# Design review: a minibinder against a Winogradskyella lipocalin-like protein

The target was a lipocalin-like domain-containing protein from Winogradskyella, possibly just one domain of it. Its site combined short strands, the loops beside them and a helical stretch near the N-terminus.

Target sequence: MKKVFFITIIVSLLNSCSSSDENPDMIIGQWQMIERYESDLSVDVGCSQYYYTEFKSNNELLGGYIDSNNTPAECSSIFDLSLWRRSGGDYEIYSSPNDVQSIAYFQGDNLVIEPTSANYRWVYQRL

Starting design, a 79-residue minibinder: SEYVELAKRTKEIMEEIAAALKAQGMLTEEEEKRLNEIIKKVDDVIKEAQGNMLDKLSKEVKKLRKEFNKLLVKVQKRN

In silico complex, binder last:
Amino acid sequence: MKKVFFITIIVSLLNSCSSSDENPDMIIGQWQMIERYESDLSVDVGCSQYYYTEFKSNNELLGGYIDSNNTPAECSSIFDLSLWRRSGGDYEIYSSPNDVQSIAYFQGDNLVIEPTSANYRWVYQRL
Amino acid sequence: SEYVELAKRTKEIMEEIAAALKAQGMLTEEEEKRLNEIIKKVDDVIKEAQGNMLDKLSKEVKKLRKEFNKLLVKVQKRN
Repeated sequence: MKKVFFITIIVSLLNSCSSSDENPDMIIGQWQMIERYESDLSVDVGCSQYYYTEFKSNNELLGGYIDSNNTPAECSSIFDLSLWRRSGGDYEIYSSPNDVQSIAYFQGDNLVIEPTSANYRWVYQRL
Repeated sequence: SEYVELAKRTKEIMEEIAAALKAQGMLTEEEEKRLNEIIKKVDDVIKEAQGNMLDKLSKEVKKLRKEFNKLLVKVQKRN
């Protein structure tokens, strides 16, 4: 398996983002899932701990399995691209008008993301 | 519009992934054709987008991205 292949793809994408405003929103950066909850019950993070998650200063949220050196082969090769915005004291994640997919907020230094469609809660630490 | 830009960025990522897979010899002829067909459909939807059709644009691009990802999984499992 050519795991280096996915790293090469994402590196090219990382280098394309330089035109954003310099005001550092705390959500900007790379994040790793460390806890997952379904209906308030802790569940195994599984493959999600290897899923690349980056909030970019141009308001893009990029996701995917991109670090093939550290990603188990059973974790699916996928990518996602969404948008994020501030909403009051929290954040909204969306990809279409009038349809917020998730909300995000901080608990201490950790980022928490909750999809709007289910009682799930994902907890991330900054990388 | 940010949704048009999101769709364009999605297409760019698809193009880079497809090109990298092809360069590494990981695609069958049929898979290359199918990936290129999906990318072309995304491009067509972007070109047809109008301001008041942004929900349609976003839904179609999301659908096509999901189809693209299904092919990535198939390629991964074979290689």

The binder met the site mainly through helices 1 and 3. Helix 1 ran from the target's Tyr94–Pro97 segment, past Leu83 and Leu81, to Phe79 and the N-terminal stretch. Helix 3 followed the target's Ser76–Asp80 loop and also reached Ser95–Pro97.

All structures, and all verdicts on whether binding rose, fell or held, were computed rather than measured. Each variant was made from the best design so far, called the working design, and compared with it. Changes always refer to binder positions.

## Around the target's Phe79 loop

For R65V, the predicted call was little effect on binding. In helix 3, Arg65 had formed a salt bridge with the target's Asp80 and a hydrogen bond to the Phe79 backbone, while valine only rested against Phe79. The binder's Lys62 picked up the bridge and bonded to the target's Leu81 backbone, which may have compensated. The change was not kept.

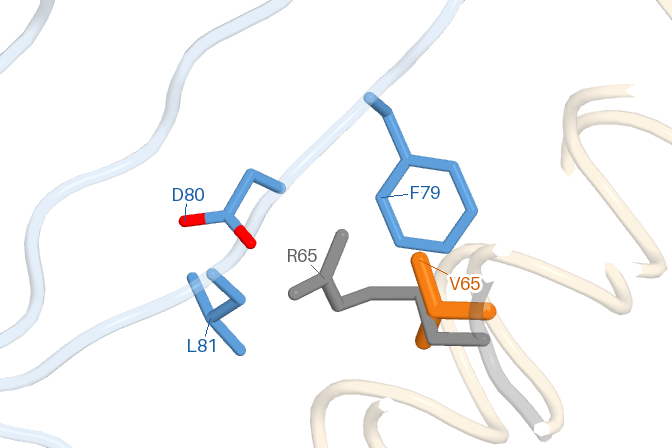
R65V beside target Phe79, Asp80 and Leu81, with the old side chain in gray, the new one in orange and target residues in blue. The close-ups each come from a single predicted structure, whose polar contacts are dashed; only those that persist from model to model count as bonds in the text.

Evaluated next, I17Q was predicted to bind far more weakly than the working design. Ile17, in helix 1, had lain against the target's Phe79, and the variant could not be placed reliably on the target. A polar amide probably suited this hydrophobic spot poorly. Isoleucine stayed.

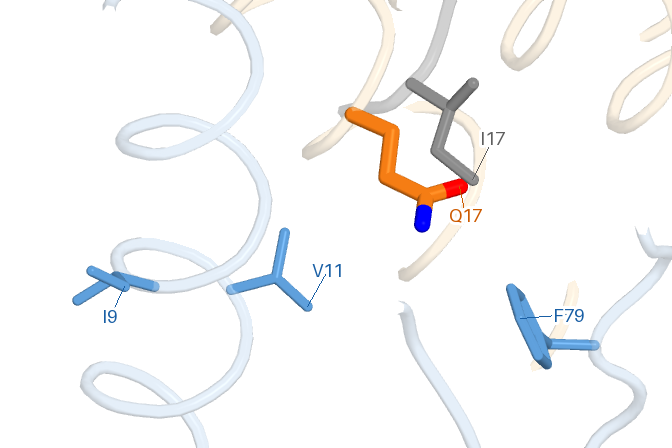
I17Q with target Ile9, Val11 and Phe79.

With Q76S present, the binder's grip was expected to hold about steady. Near the end of helix 3, Gln76 had hydrogen-bonded to the target's backbone at Ala73, Cys75 and Ser77. The shorter serine retained only a bond to Ser77, suggesting that the wider network added little. The working design was unchanged.

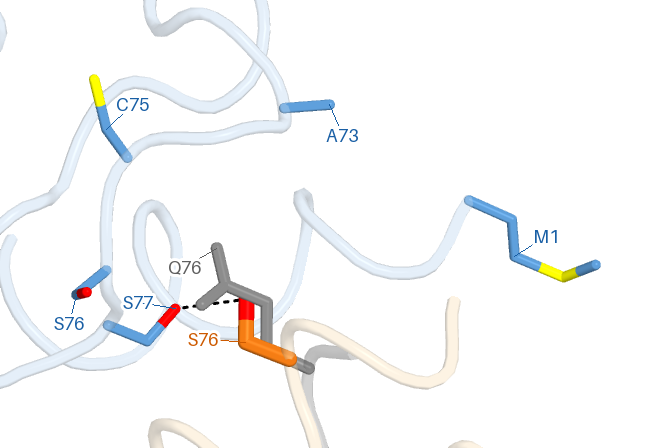
Q76S with target Ala73, Cys75, Ser76 and Ser77.

The Q24I+N69L variant, set against the working design, was a far weaker predicted binder. Gln24 in helix 1 had touched the target's Phe5, and Asn69 in helix 3 had met Ile78 and hydrogen-bonded to the Phe79 backbone. No dependable binding arrangement emerged. Leucine cannot make that side-chain bond, but either change could have been responsible, and both were dropped.

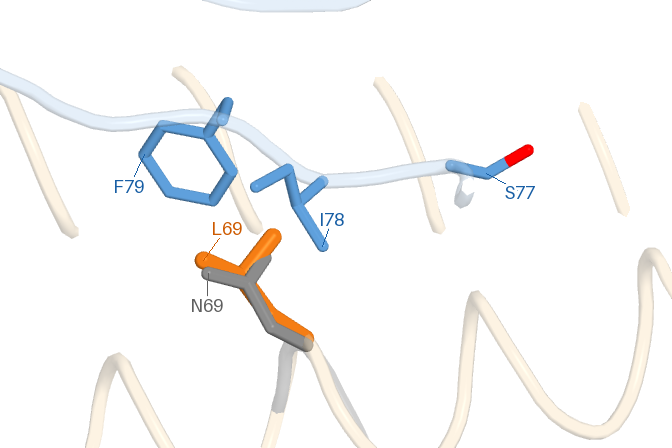
N69L, laid onto the earlier design's pose, with target Ser77, Ile78 and Phe79.

## The target's Leu81 strand and neighboring loops

For L6I, the prediction was a large drop in binding. Leu6, in helix 1, had spanned the target's Leu81, Ser82, Leu83 and Ser95. Isoleucine kept the strand contacts but lost Ser95. Since the two side chains are equally large and similarly hydrophobic, shape was the likely problem, as isoleucine branches closer to the backbone. Leucine stayed.

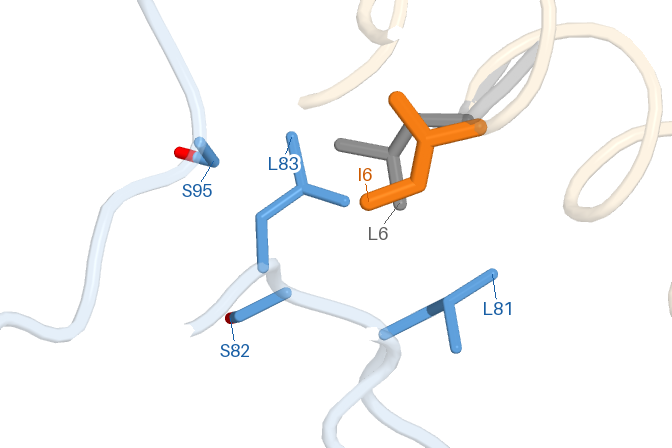
L6I with target Leu81, Ser82, Leu83 and Ser95.

On evaluation, L54D was predicted to bind more strongly than the working design. In the loop before helix 3, Leu54 had only grazed the target's Pro97, whereas aspartate sat against it. That small difference hardly explained the gain. Aspartate often stabilizes the start of a helix, though this remained conjecture here. L54D was carried forward.

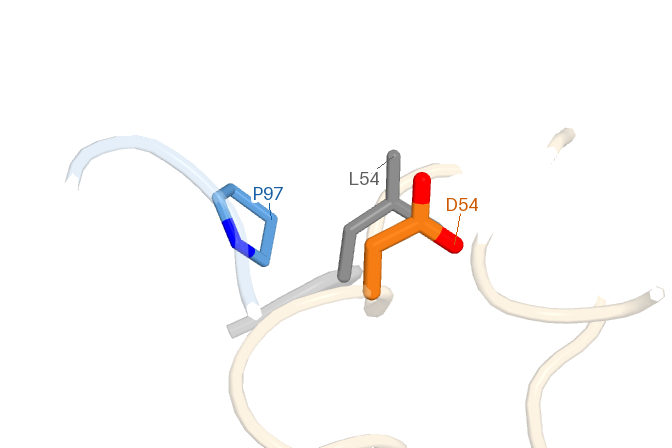
L54D with target Pro97.

With T10G+R65K in place, the modelled hold on the target stayed about the same. Thr10 in helix 1 had contacted the target's Phe79, while glycine merely brushed Phe79 and Leu81. Lys65 preserved the Asp80 salt bridge and bonded to the backbone of Leu81 instead of Phe79. Elsewhere, the binder's Asp54 lost Pro97 and its Ser58 lost a bond to the Ser95 backbone. The changes may have offset each other, and neither was kept.

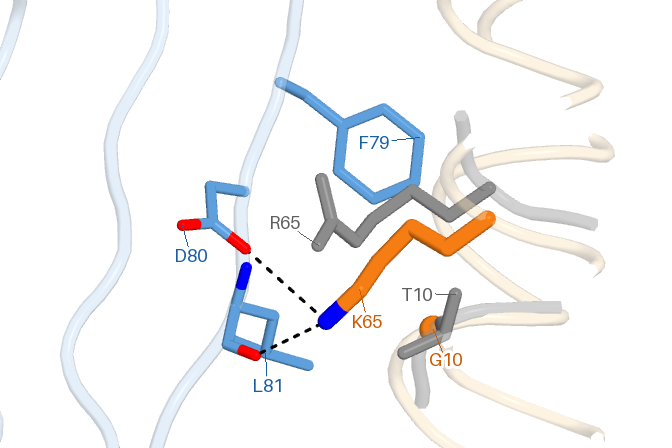
T10G+R65K with target Phe79, Asp80 and Leu81.

The T10I variant was a stronger predicted binder than the working design. Isoleucine reached the target's Leu81 as well as Phe79, and the binder's Leu72 gained contact with the target's Phe6. Threonine had apparently offered little here, consistent with glycine being tolerated in the earlier pair, while a larger nonpolar group could bridge both hydrophobic residues. T10I joined L54D in the working design.

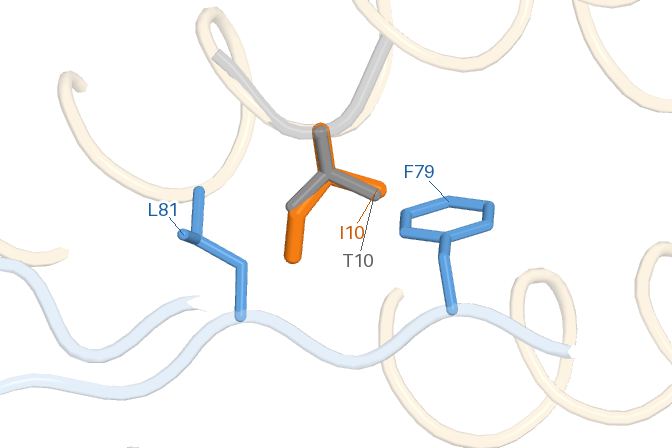
T10I with target Phe79 and Leu81.

## The start of helix 1 and the target's Tyr94–Pro97 segment

For Y3L, the computed verdict was sharply reduced binding. Tyr3 had lain along the target's Tyr94, Ser95, Ser96 and Pro97, but leucine reached only Pro97. The binder's Asp54 and Asp55 also lost touch with that proline. A broad, flat ring seemed to cover this segment in a way leucine could not, and the change was discarded.

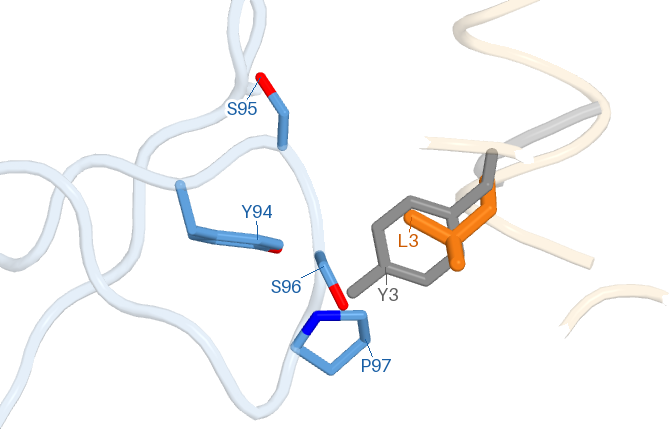
Y3L with target Tyr94, Ser95, Ser96 and Pro97.

When E2M+L6E was evaluated, its predicted binding fell far below that of the working design. Glu2 had contacted the target's Leu83 and hydrogen-bonded to Tyr94, while Leu6 had covered Leu81 through Leu83. The variant found no trustworthy placement. Putting a charge against those leucines was a plausible cause, but methionine also gave up the hydrogen-bonding carboxylate at position 2. Neither change was retained.

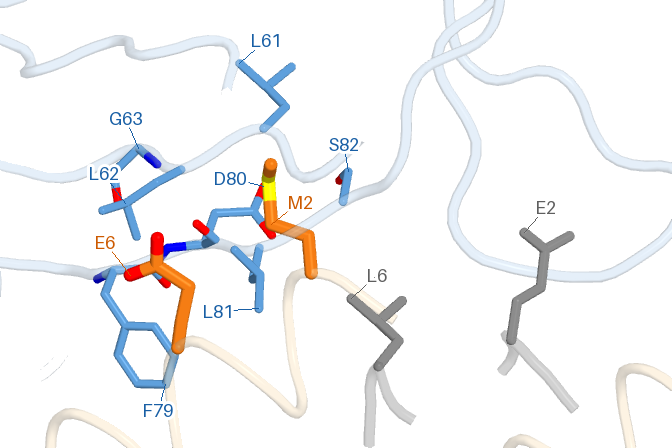
E2M+L6E, laid onto the earlier design's pose, with target residues including Leu62, Phe79, Leu81 and Ser82.

Given Y3E+R9L, the binder's grip was expected to loosen greatly. The pair removed both the ring lying along the target's Tyr94–Pro97 and the arginine that touched its Leu14 and formed a salt bridge with its Glu60. The resulting complex was too uncertain to read contacts from. Losing the ring might have sufficed, judging by Y3L, so the value of Arg9 remained unresolved. Both changes were dropped.

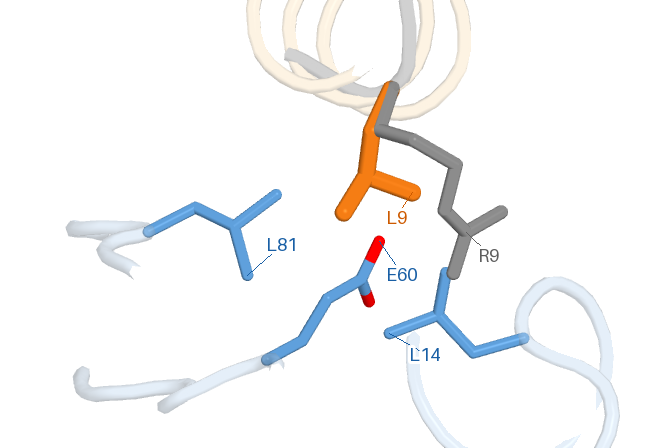
R9L, laid onto the earlier design's pose, with target Leu14, Glu60 and Leu81.

Set against the working design, Y3F+R65M was a stronger predicted binder. Phe3 kept the contacts along the target's Tyr94–Pro97 and added Leu83. Met65 lay against Phe79 and Asp80 without arginine's salt bridge or hydrogen bond. The binder's Asp55 gained hydrogen bonds to the target's Ser96 and Asn98, although both it and Asp54 lost contact with Pro97. Both changes made their sites less polar, which may have suited the nearby hydrophobic residues, but neither could be credited alone. Both were carried forward.

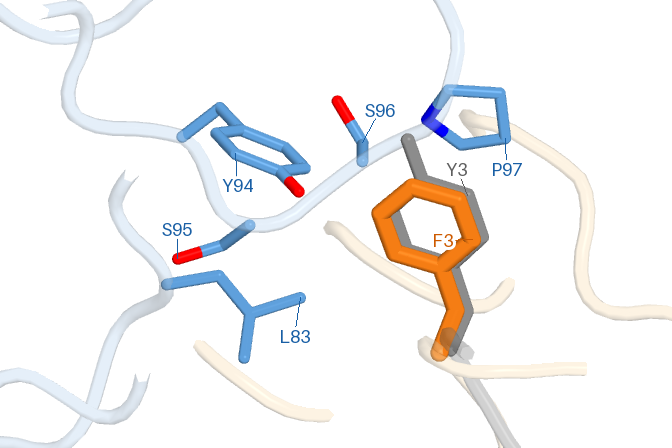
Y3F with target Leu83, Tyr94, Ser95, Ser96 and Pro97.

## Along helix 1 and the loop before helix 3

For I13P, the predicted call was a large loss of binding. Ile13 had rested on the target's Phe79. Proline touched both Phe79 and Leu81, but the binder now sat in a different pose. Proline lacks the backbone hydrogen that a helix needs, so it probably distorted the middle of helix 1. Isoleucine stayed.

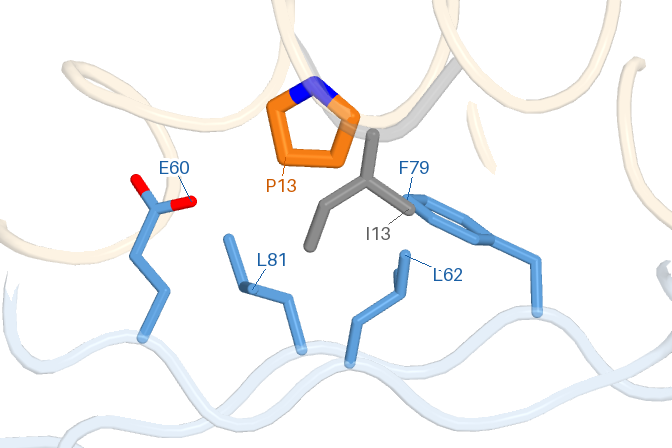
I13P, with the old binder laid onto the new pose, near target Glu60, Leu62, Phe79 and Leu81.

Once evaluated, F3Y+D54F was predicted to bind much more weakly than the working design. Tyr3 kept the target's Tyr94–Pro97 but lost Leu83, while Phe54 settled against Pro97, which aspartate had by then only skimmed. The binder's Asp55 regained Pro97 but lost hydrogen bonds to Ser96 and the Asn98 backbone. That disruption may have mattered, though the two changes could not be separated. Neither was kept.

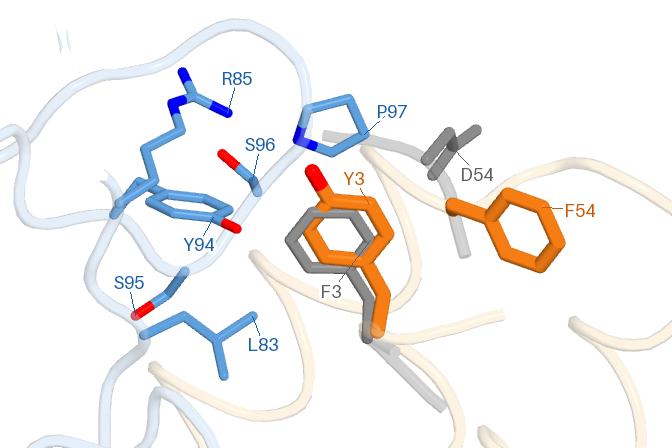
F3Y+D54F with target Leu83, Arg85 and Tyr94 through Pro97.

With I17V present, the predicted hold on the target was roughly preserved. The smaller valine exchanged the target's Phe79 for its Phe6, which the binder's Leu21 also reached. Together with the glutamine result, this suggested that position 17 needed hydrophobic character more than a particular partner. The working design kept isoleucine.

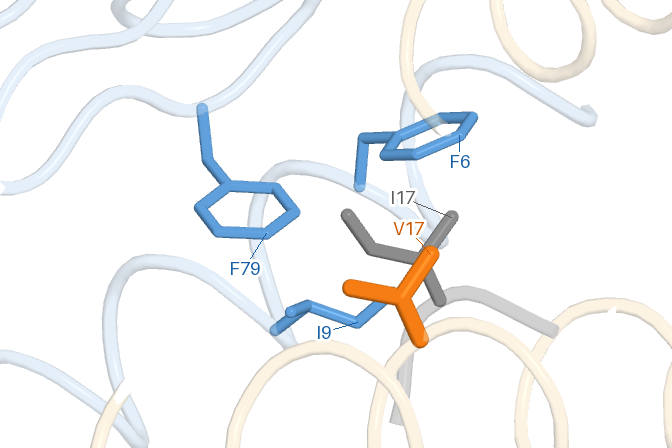
I17V with target Phe6, Ile9 and Phe79.

The M53H variant, compared with the working design, was a far weaker predicted binder. Met53, in the loop before helix 3, had made only glancing contact with the target's Pro97, and histidine had no consistent partner. The binder's Phe3 lost the target's Leu83, Tyr94 and Ser95, while new contacts appeared farther along the site, including with Phe5 and Phe6. The effect was probably indirect, through the way the binder was seated. Methionine stayed.

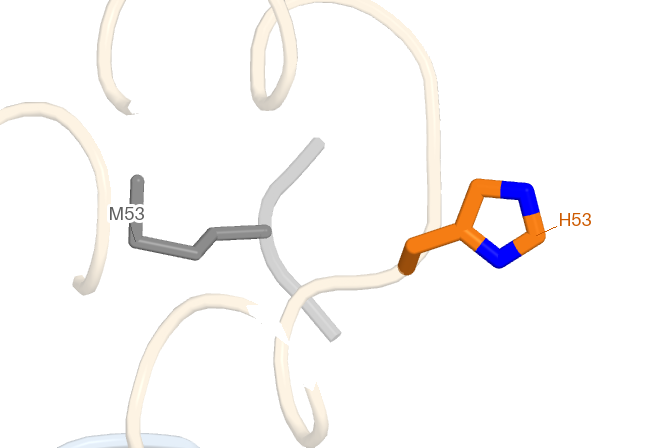
M53H, with the old binder laid onto the new pose and no target residue close enough to be drawn.

For L6F, the computed verdict was reduced binding. Phenylalanine kept leucine's contacts with the target's Leu81, Ser82, Leu83 and Ser95, and the binder's Lys59 gained a salt bridge with the target's Asp99. The contacts therefore did not explain the decline. As with isoleucine, a poorer match in shape was a reasonable guess. The change was set aside.

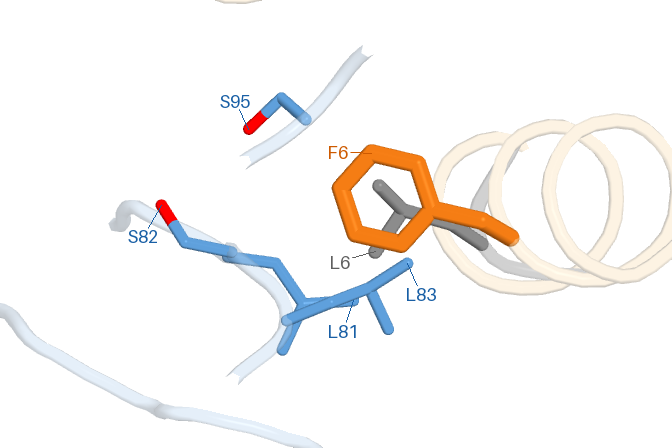
L6F with target Leu81, Ser82, Leu83 and Ser95.

Evaluation of F3I predicted far weaker binding than for the working design. Isoleucine retained the target's Ser96 and Pro97 but lost Leu83, Tyr94 and Ser95, and the binder's Asp55 came away from Asn98. As with leucine, an aliphatic side chain apparently could not stand in for the ring. Phenylalanine stayed.

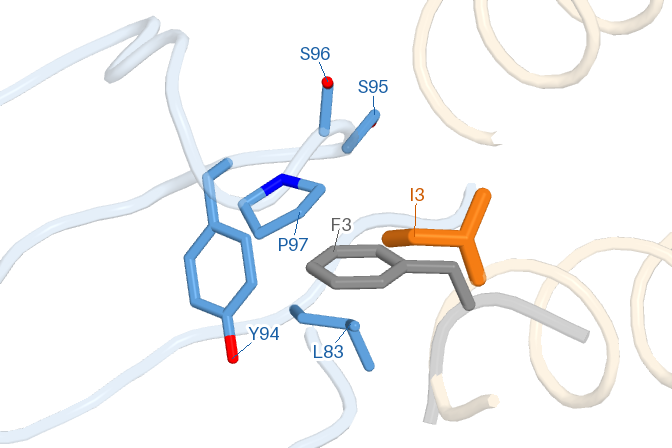
F3I with target Leu83, Tyr94, Ser95, Ser96 and Pro97.

## What the target wants from a binder

The best design overall carried Y3F+T10I+L54D+R65M. It was predicted to bind far better than the starting design, and its interface was modelled with confidence.

Final design: SEFVELAKRIKEIMEEIAAALKAQGMLTEEEEKRLNEIIKKVDDVIKEAQGNMDDKLSKEVKKLMKEFNKLLVKVQKRN

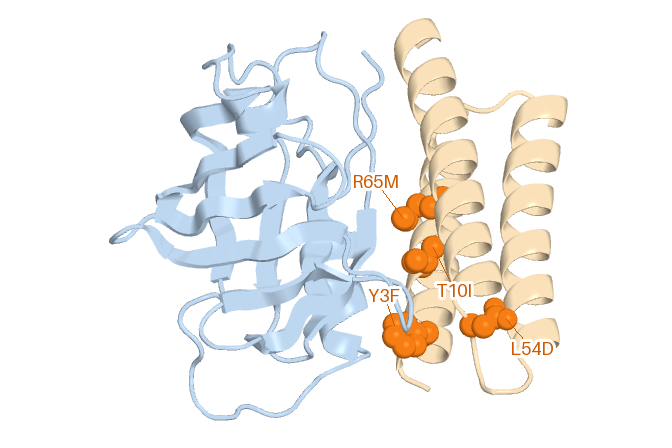
The whole final complex, with the target in pale blue, the binder in pale orange and side chains that differ from the start as orange spheres.

The predictions favored a hydrophobic face on helix 1, with an aromatic ring at position 3 along the target's Tyr94–Pro97 and leucine at position 6 over Leu81–Leu83. Isoleucine at position 10 linked the target's Leu81 to Phe79. The binder's Ile13, Met14, Ile17, Met65 and Phe68 also gathered around Phe79, although Met14 and Phe68 were never varied. Valine served about equally well at position 17.

Ahead of helix 3, the predictions favored methionine over histidine at position 53 and aspartate over leucine at 54, despite little direct contact. Polar contacts from the binder's Glu2 to Tyr94, Arg9 to Glu60, Asp55 to Ser96 and Asn98, and Asn69 to the Phe79 backbone persisted in the best design, but none was tested alone. Position 65 did not need a charge, and position 76 tolerated serine.

The changes to avoid, by these predictions, were aliphatic residues at position 3, isoleucine or phenylalanine at 6, proline at 13 and glutamine at 17. Glutamate at 3 or 6 and phenylalanine at 54 were also suspect, though each was seen only in a pair.